The target is the KH-like domain of the GTPase Der from Chlorobium luteolum.

Target sequence: RKISTSALNRFLEEALAANHPSTRTGKELKIKYMTQIEAPWPVFAFFCNNPELVQTNFRKFLENKLREKFSLEGVTISLRFMQK

Starting nanobody (VHH) binder, numbered sequentially along the chain: EVQLVESGGGVVQPGRSLRLSCAASGFEIRYFIMHWVRQAPGKGLEWIGNIFGLGDTDYNPSLKSLVTISRDDSTNTLYLQMNSLRAEDTAIYYCARPSDGDIPDLHNPDALDYWGKGTLVTVSS

Structure prediction before any mutation:
């Protein structure tokens, strides 16, 4: 199942407004963009300034919100954080 | 239907500034990575820069001091501000967008699937 890039980035905007990510070092994590890439199961790519700043609690937050928003409960999904 | 229409080109003297526009329809530009690309006569495509959905910009290092990309989400319009124009900036200027689901190759214009028809900028004394 393919979710449009427009729907995903509207979701990203809302999710970041609801929960601004924090980091262990105080450096700012900027998530700039997301899209769903072609794969046998749903894989969501996030463009960010530094993937190593993504904490486990924030990753789980995004995963849970994705599942809730797009009815993916019980579906295997993958989140990829990419520096580009 | 995705459409991109560039405007604002024309003949301009060296050293002057020019702002190009790209009117988008069929999608909201705030949710995509939008690019500016140019093609000088007899040359290949040259990537100018992009703007991400949440507002960050990236630029071709050789052009970074001369260009600024911005957008107005209320009018769904992308802008390219060009300063200190030179004869070598004579080109057709395009705005472009990737397809849904593409992993962007941010600096490679060949990875972009939706293009406008372009607007010609001629820098001439």
């Amino acid at each position: 199942r393919k979710i449009s890039t427009s729907a995903l980035n509207r979701f990203l905007e809302e999710a970041l407004a609801a929960n601004h990510p924090s980091t262990r070092t105080g450096k700012e994590l900027k998530i700039k963009y997301m899209t769903q890439i072609e794969a046998p199961w749903p894989v969501f790519a996030f463009f960010c300034n530094n993937p190593e700043l993504v904490q486990t609690n924030f990753r789980k937050f995004l995963e849970n919100k994705l599942r809730e928003k797009f009815s993916l409960e019980g579906v295997t999904i993958s989140l990829r954080f990419m520096q580009k | 239907e995705v459409q991109l229409v560039e405007s604002g080109g024309g003949v301009v003297q060296p050293g002057r500034s020019l702002r190009l526009s790209c009117a988008a329809s069929g999608f909201e530009i705030r949710y995509f990575i939008m690019h500016w690309v140019r093609q000088a006569p007899g040359k290949g495509l040259e990537w100018i820069g992009n703007i991400f959905g949440l507002g960050d910009t990236d630029y071709n290092p050789s052009l970074k001091s001369l260009v600024t990309i911005s957008r107005d989400d209320s009018t769904n319009t992308l802008y390219l501000q060009m300063n200190s124009l030179r004869a070598e900036d004579t080109a057709i200027y395009y705005c472009a967008r990737p397809s849904d689901g593409d992993i962007p190759d941010l600096h490679n214009p060949d990875a972009l699937d939706y293009w406008g028809k372009g607007t010609l900028v001629t820098v001439s004394s």

All structures and outcomes described here are computational predictions, and none is a laboratory measurement.

After Y31Q, the binder is predicted to show a large loss in affinity relative to the starting design. In CDR1, Tyr31 lies against the target's helical residues Ser6, Asn9 and Arg10 and makes a backbone hydrogen bond to Asn9. With glutamine, the binder cannot be placed reliably on the target, which suggests that the broad aromatic surface matters here. The starting design remains the parent sequence, the best design so far and the basis of the next candidate.

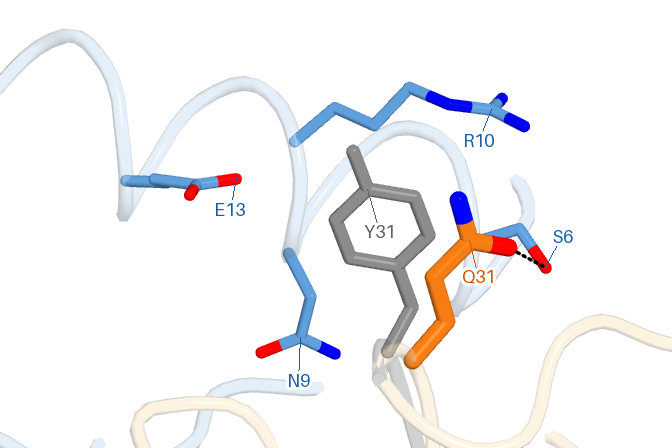
Y31Q is shown with the old side chain in gray, the new one in orange, and target Ser6, Asn9, Arg10 and Glu13 in blue. Throughout, dashed lines are the polar contacts of just the one model drawn; the text goes by what most predictions agree on, which may be fewer bonds.

For the L54Y+D56P+D100W candidate, predicted binding deteriorates sharply. In the parent sequence, CDR2 Leu54 contacts target Leu12 and Lys32, Asp56 forms a salt bridge with target Lys30 and rests on Lys32, and CDR3 Asp100 only grazes the target. The candidate removes two negative charges, adds two bulky rings and has no well-defined binding mode. The loss cannot be assigned to any one mutation, and none is kept.

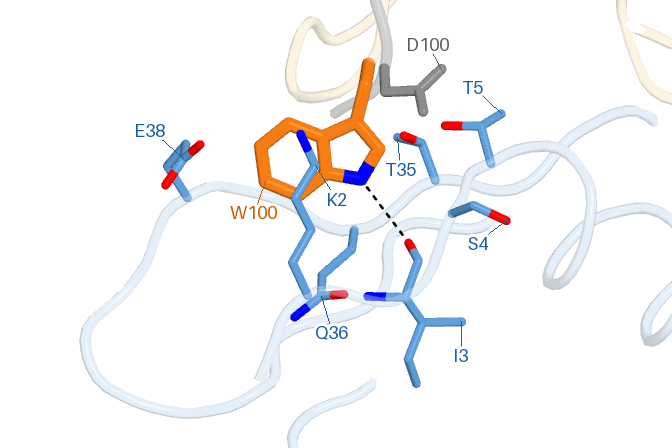
D100W is shown with target residues including Lys2, Ser4, Thr5 and Thr35.

With the parent sequence as the baseline, D100E raises predicted affinity. Binder Asp100 makes only marginal contact with target Lys2, Ser4, Thr5 and Thr35, whereas Glu100 sits against Thr5 and hydrogen-bonds to its backbone. The extra methylene probably brings the carboxylate within reach of that backbone. D100E is carried forward.

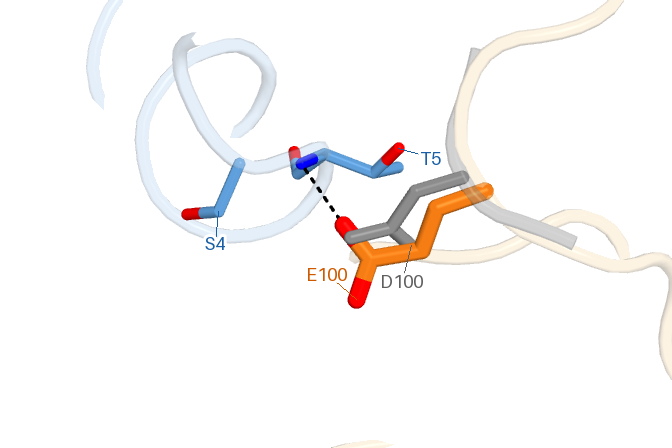
D100E is shown beside target Ser4 and Thr5.

The binder is changed by L54F, and the expected result is impaired binding. In the current parent sequence, Leu54 contacts target Leu12 and Glu13. Phe54 keeps both and also reaches target Leu16, Ile31 and Lys32. The wider contact does not explain the decline, and leucine is retained.

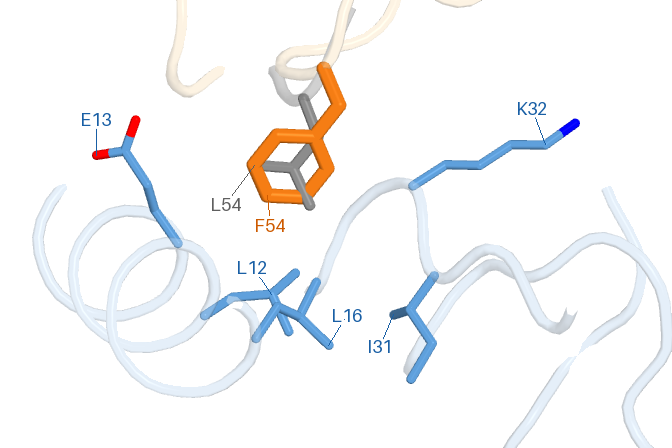
L54F is shown among target Leu12, Glu13, Leu16, Ile31 and Lys32.

The modelled interface for L54K is far worse than that of the parent sequence. Lysine might seem a natural partner for target Glu13, which binder Leu54 touches, but no dependable bound structure emerges. A positive charge may be poorly tolerated beside the target's hydrophobic Leu12 and like-charged Lys32. The mutation is dropped.

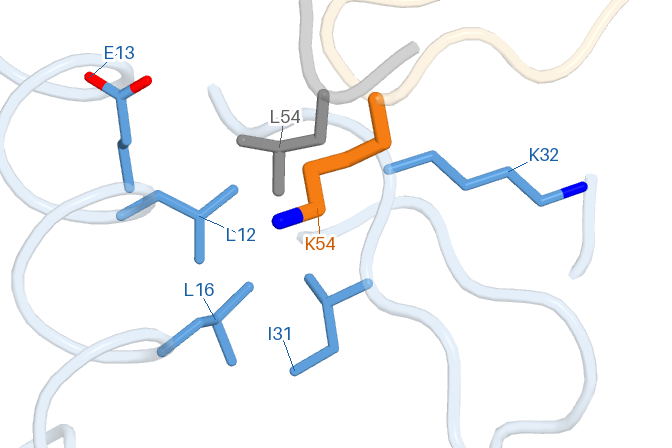
L54K is shown with target Leu12, Glu13, Leu16, Ile31 and Lys32.

After E100Y, the binder is expected to lose much of its affinity. Binder Glu100 engages the backbone of target Thr5, while the tyrosine candidate has no clear position on the target. A rigid, neutral ring probably cannot reproduce the hydrogen bond made by the flexible carboxylate. Glu100 stays.

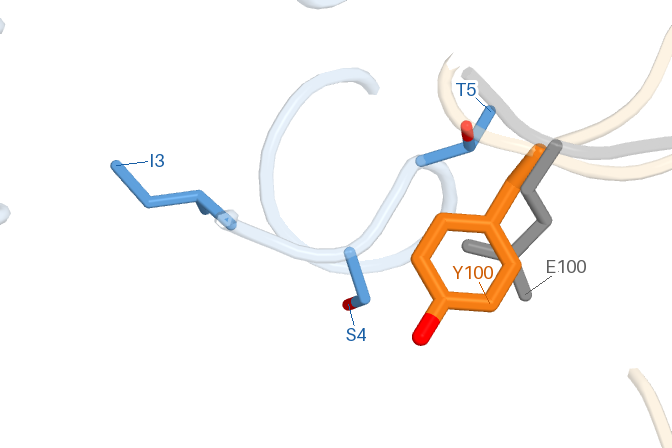
E100Y is shown beside target Ile3, Ser4 and Thr5.

For the I33Y+E100S+I103M candidate, computed binding deteriorates severely. In the parent sequence, Ile33 meets target Tyr33 and Phe47, Ile103 covers target Ile37, Phe47 and Met82, and Glu100 holds target Thr5. The candidate's placement is too uncertain to define new contacts. Altered hydrophobic packing and the short reach of serine could both contribute, but their effects cannot be separated. All three mutations are discarded.

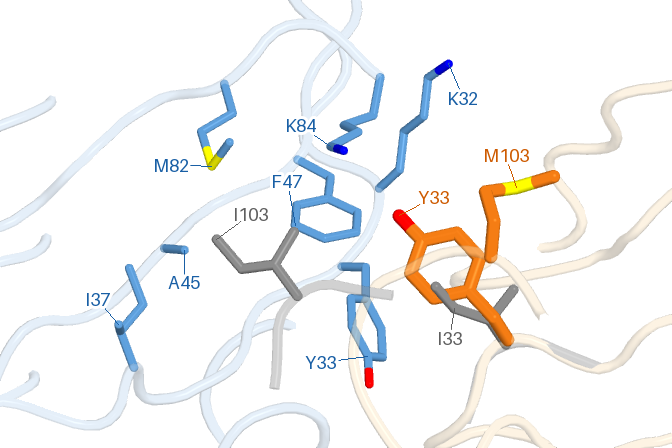
I103M and I33Y are overlaid on the parent sequence's pose, with target residues including Tyr33, Ile37, Phe47 and Met82.

Relative to the parent sequence, L106W lowers predicted affinity. Both leucine and tryptophan at this CDR3 position contact target Phe47 and Lys84, but binder Ile33 loses its own contact with Phe47. The larger indole may disturb the packing around this shared target residue without finding a new partner. Leu106 is retained.

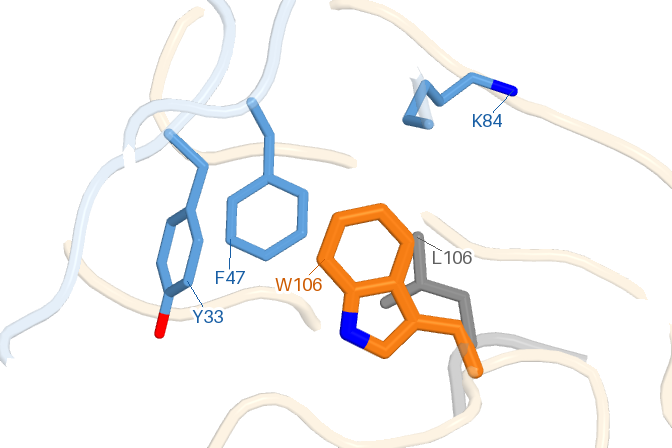
L106W is shown with target Tyr33, Phe47 and Lys84.

When the binder is changed by L54W, a large impairment of binding is predicted. Binder Leu54 fits against target Leu12 and Glu13, whereas tryptophan yields no credible arrangement of the complex. Given the smaller loss with phenylalanine, the indole may exceed the space beside this helix. The parent sequence is unchanged.

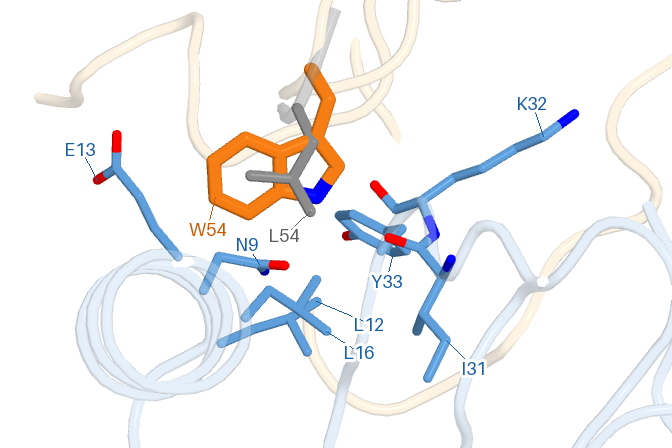
L54W is shown with target residues including Leu12, Glu13, Leu16 and Lys32.

The interface for P104G is predicted to be far better than that of the parent sequence. In CDR3, Pro104 rests on target Phe47. Gly104 gives up that contact and makes a backbone hydrogen bond to target Lys84, and binder Ile103 gains one to the same residue. Elsewhere, binder Asp56 no longer lies against target Lys32. Removing the proline ring frees an amide and relaxes the backbone, which plausibly lets the loop align with Lys84. P104G joins D100E in the parent sequence.

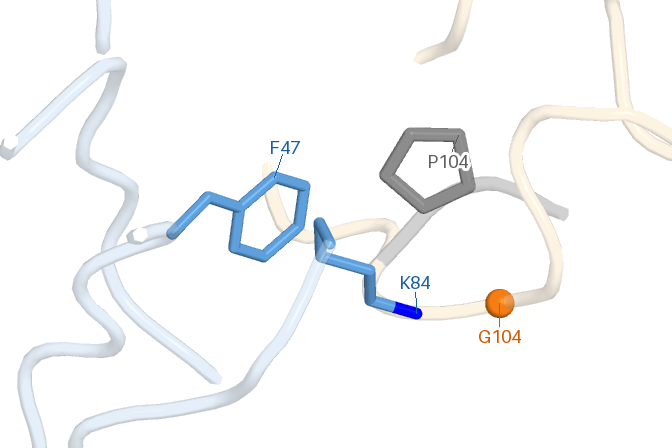
P104G is shown beside target Phe47 and Lys84.

After L54F in this new background, predicted affinity is on a par with that of the parent sequence. Binder Leu54 now contacts only target Glu13, while Phe54 spans Leu12, Glu13, Leu16 and Lys32, and binder Asp56 regains target Lys32. The cost of phenylalanine appears to depend on the rest of the binder, but its added contacts again bring no benefit. It is not adopted.

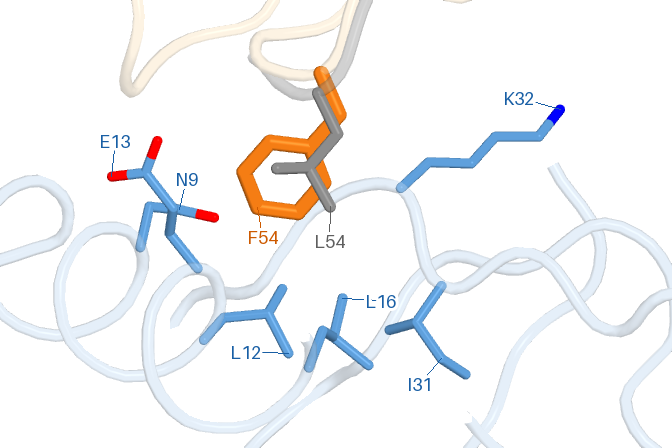
L54F is shown with target residues including Asn9, Leu12, Glu13, Leu16 and Lys32.

For the F32Y+G53P+P98H candidate, predicted binding improves. Binder Phe32 contacts target Thr5, and Tyr32 extends this to Ser6. Binder Gly53 only brushes target Lys32, whereas Pro53 settles against target Asn9 and Tyr33. Binder Pro98 has no persistent target contact, and His98 just reaches target Tyr33. Fuller packing and a stiffer CDR2 are possible causes, although no single mutation can be credited. All three are carried forward.

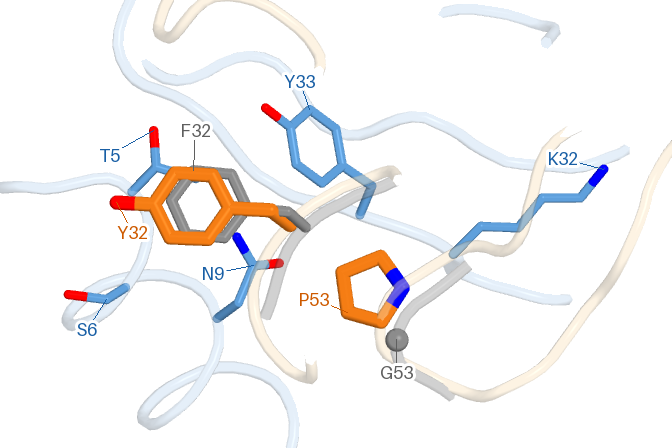
F32Y and G53P are shown with target Thr5, Ser6, Asn9, Lys32 and Tyr33.

Against this parent sequence, P53Q greatly lowers computed affinity. Binder Gln53 keeps proline's contacts with target Asn9 and Tyr33, hydrogen-bonds to the Asn9 backbone and adds a main-chain hydrogen bond with target Lys32. However, binder Leu54 loses target Leu12, and binder Leu106 loses target Phe47. The polar gains may come at the expense of loop shape and hydrophobic packing. Pro53 stays.

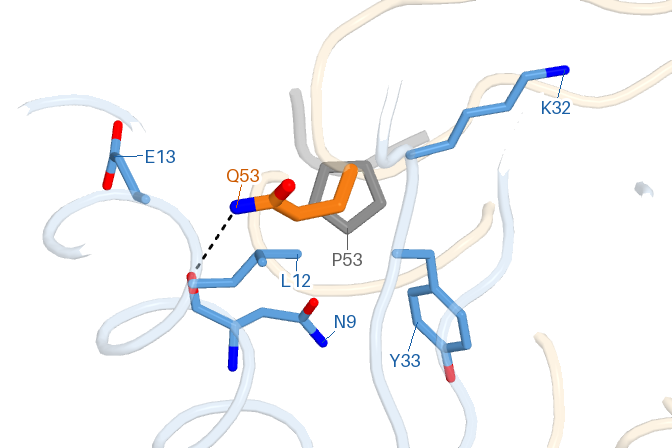
P53Q is shown among target Asn9, Leu12, Glu13, Lys32 and Tyr33.

The binder is changed by L54F+D102Y+N108D, with essentially no net effect on predicted binding. Binder Phe54 adds target Lys32 to leucine's contacts with Leu12 and Glu13. In CDR3, residue 102 only skims target Thr35 and Phe47 before and after, and residue 108 remains without a stable target partner. Binder His98 closes on target Tyr33, while binder Pro53 leaves target Asn9. These changes may be individually small or may cancel, and none is kept.

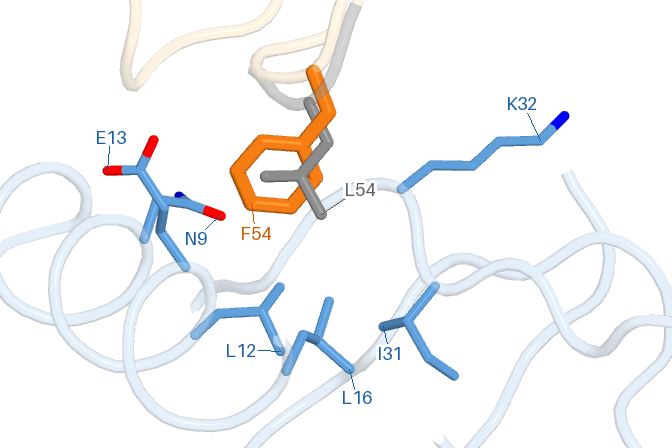
L54F is shown near target Asn9, Leu12, Glu13, Leu16, Ile31 and Lys32.

The computed interface for H98P+S99D+G104E is worse than that of the parent sequence. Binder His98 and Ser99 lightly touch target Tyr33, and their replacements make no lasting target contact. Binder Glu104 preserves the backbone hydrogen bond to target Lys84. Such small contact changes do not clearly explain the loss or identify the mutation responsible. The parent sequence stands.

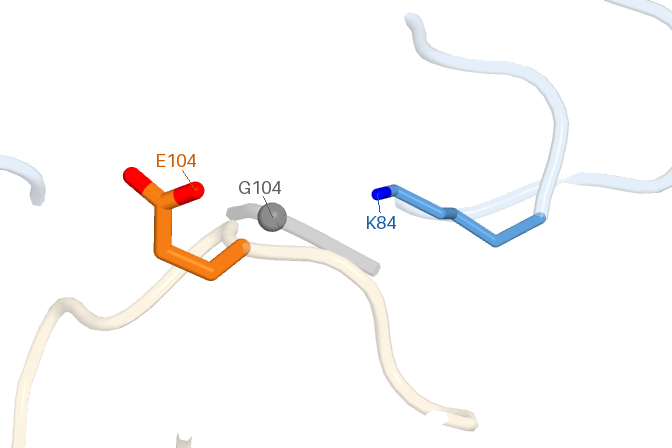
G104E is shown beside target Lys84.

After E28M, the binder is expected to show about the same affinity as the parent sequence. In CDR1, Glu28 forms a salt bridge with target Arg10, which Met28 scarcely reaches. The ion pair seems to contribute little, as is common when water competes for both charges. The mutation is not carried forward.

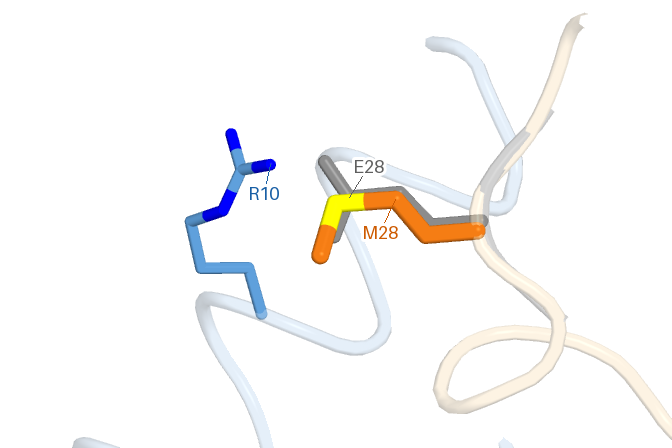
E28M is shown beside target Arg10.

The best design overall carries F32Y+G53P+P98H+D100E+P104G. Its interface is modelled with confidence, and it is predicted to bind far better than the starting design.

Final sequence: EVQLVESGGGVVQPGRSLRLSCAASGFEIRYYIMHWVRQAPGKGLEWIGNIFPLGDTDYNPSLKSLVTISRDDSTNTLYLQMNSLRAEDTAIYYCARHSEGDIGDLHNPDALDYWGKGTLVTVSS

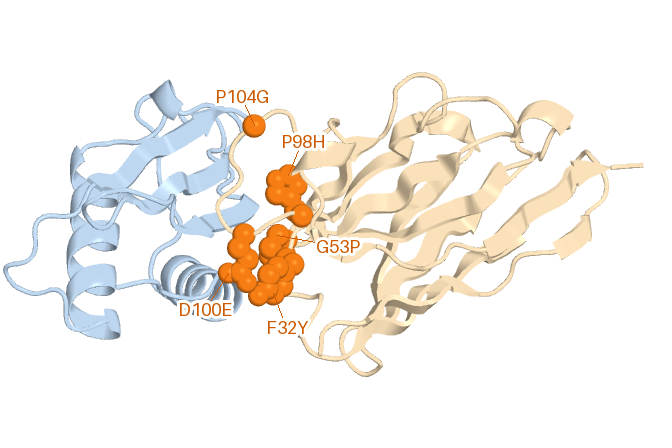
The final complex is shown with the target in pale blue, the binder in pale orange and the side chains that differ from the start as orange spheres.

Along the target helix from Thr5 to Glu13, the predictions favor a binder with aromatic Tyr31 against Ser6, Asn9 and Arg10, and a glutamate at position 100, long enough to reach the Thr5 backbone. Binder Tyr32, Pro53 and His98 are favored as a group. Binder position 54 suits a medium-sized hydrophobic residue such as leucine, with phenylalanine at best equivalent. The salt bridges from binder Arg30 to target Glu13 and from binder Asp56 to target Lys30 persist but are not tested in isolation, while that of binder Glu28 appears dispensable.

Over the target's strands and adjoining loops, the favored design gathers Ile33, Ile103 and Leu106 around target Phe47 and places glycine at position 104, where the CDR3 backbone hydrogen-bonds to target Lys84. In the binder, the predictions disfavor glutamine at 31 or 53, lysine or tryptophan at 54, tyrosine at 100, proline at 104 and tryptophan at 106. Overall, they favor well-placed hydrogen bonds from CDR3 and compact aliphatic packing over bulkier side chains that merely touch more of the target.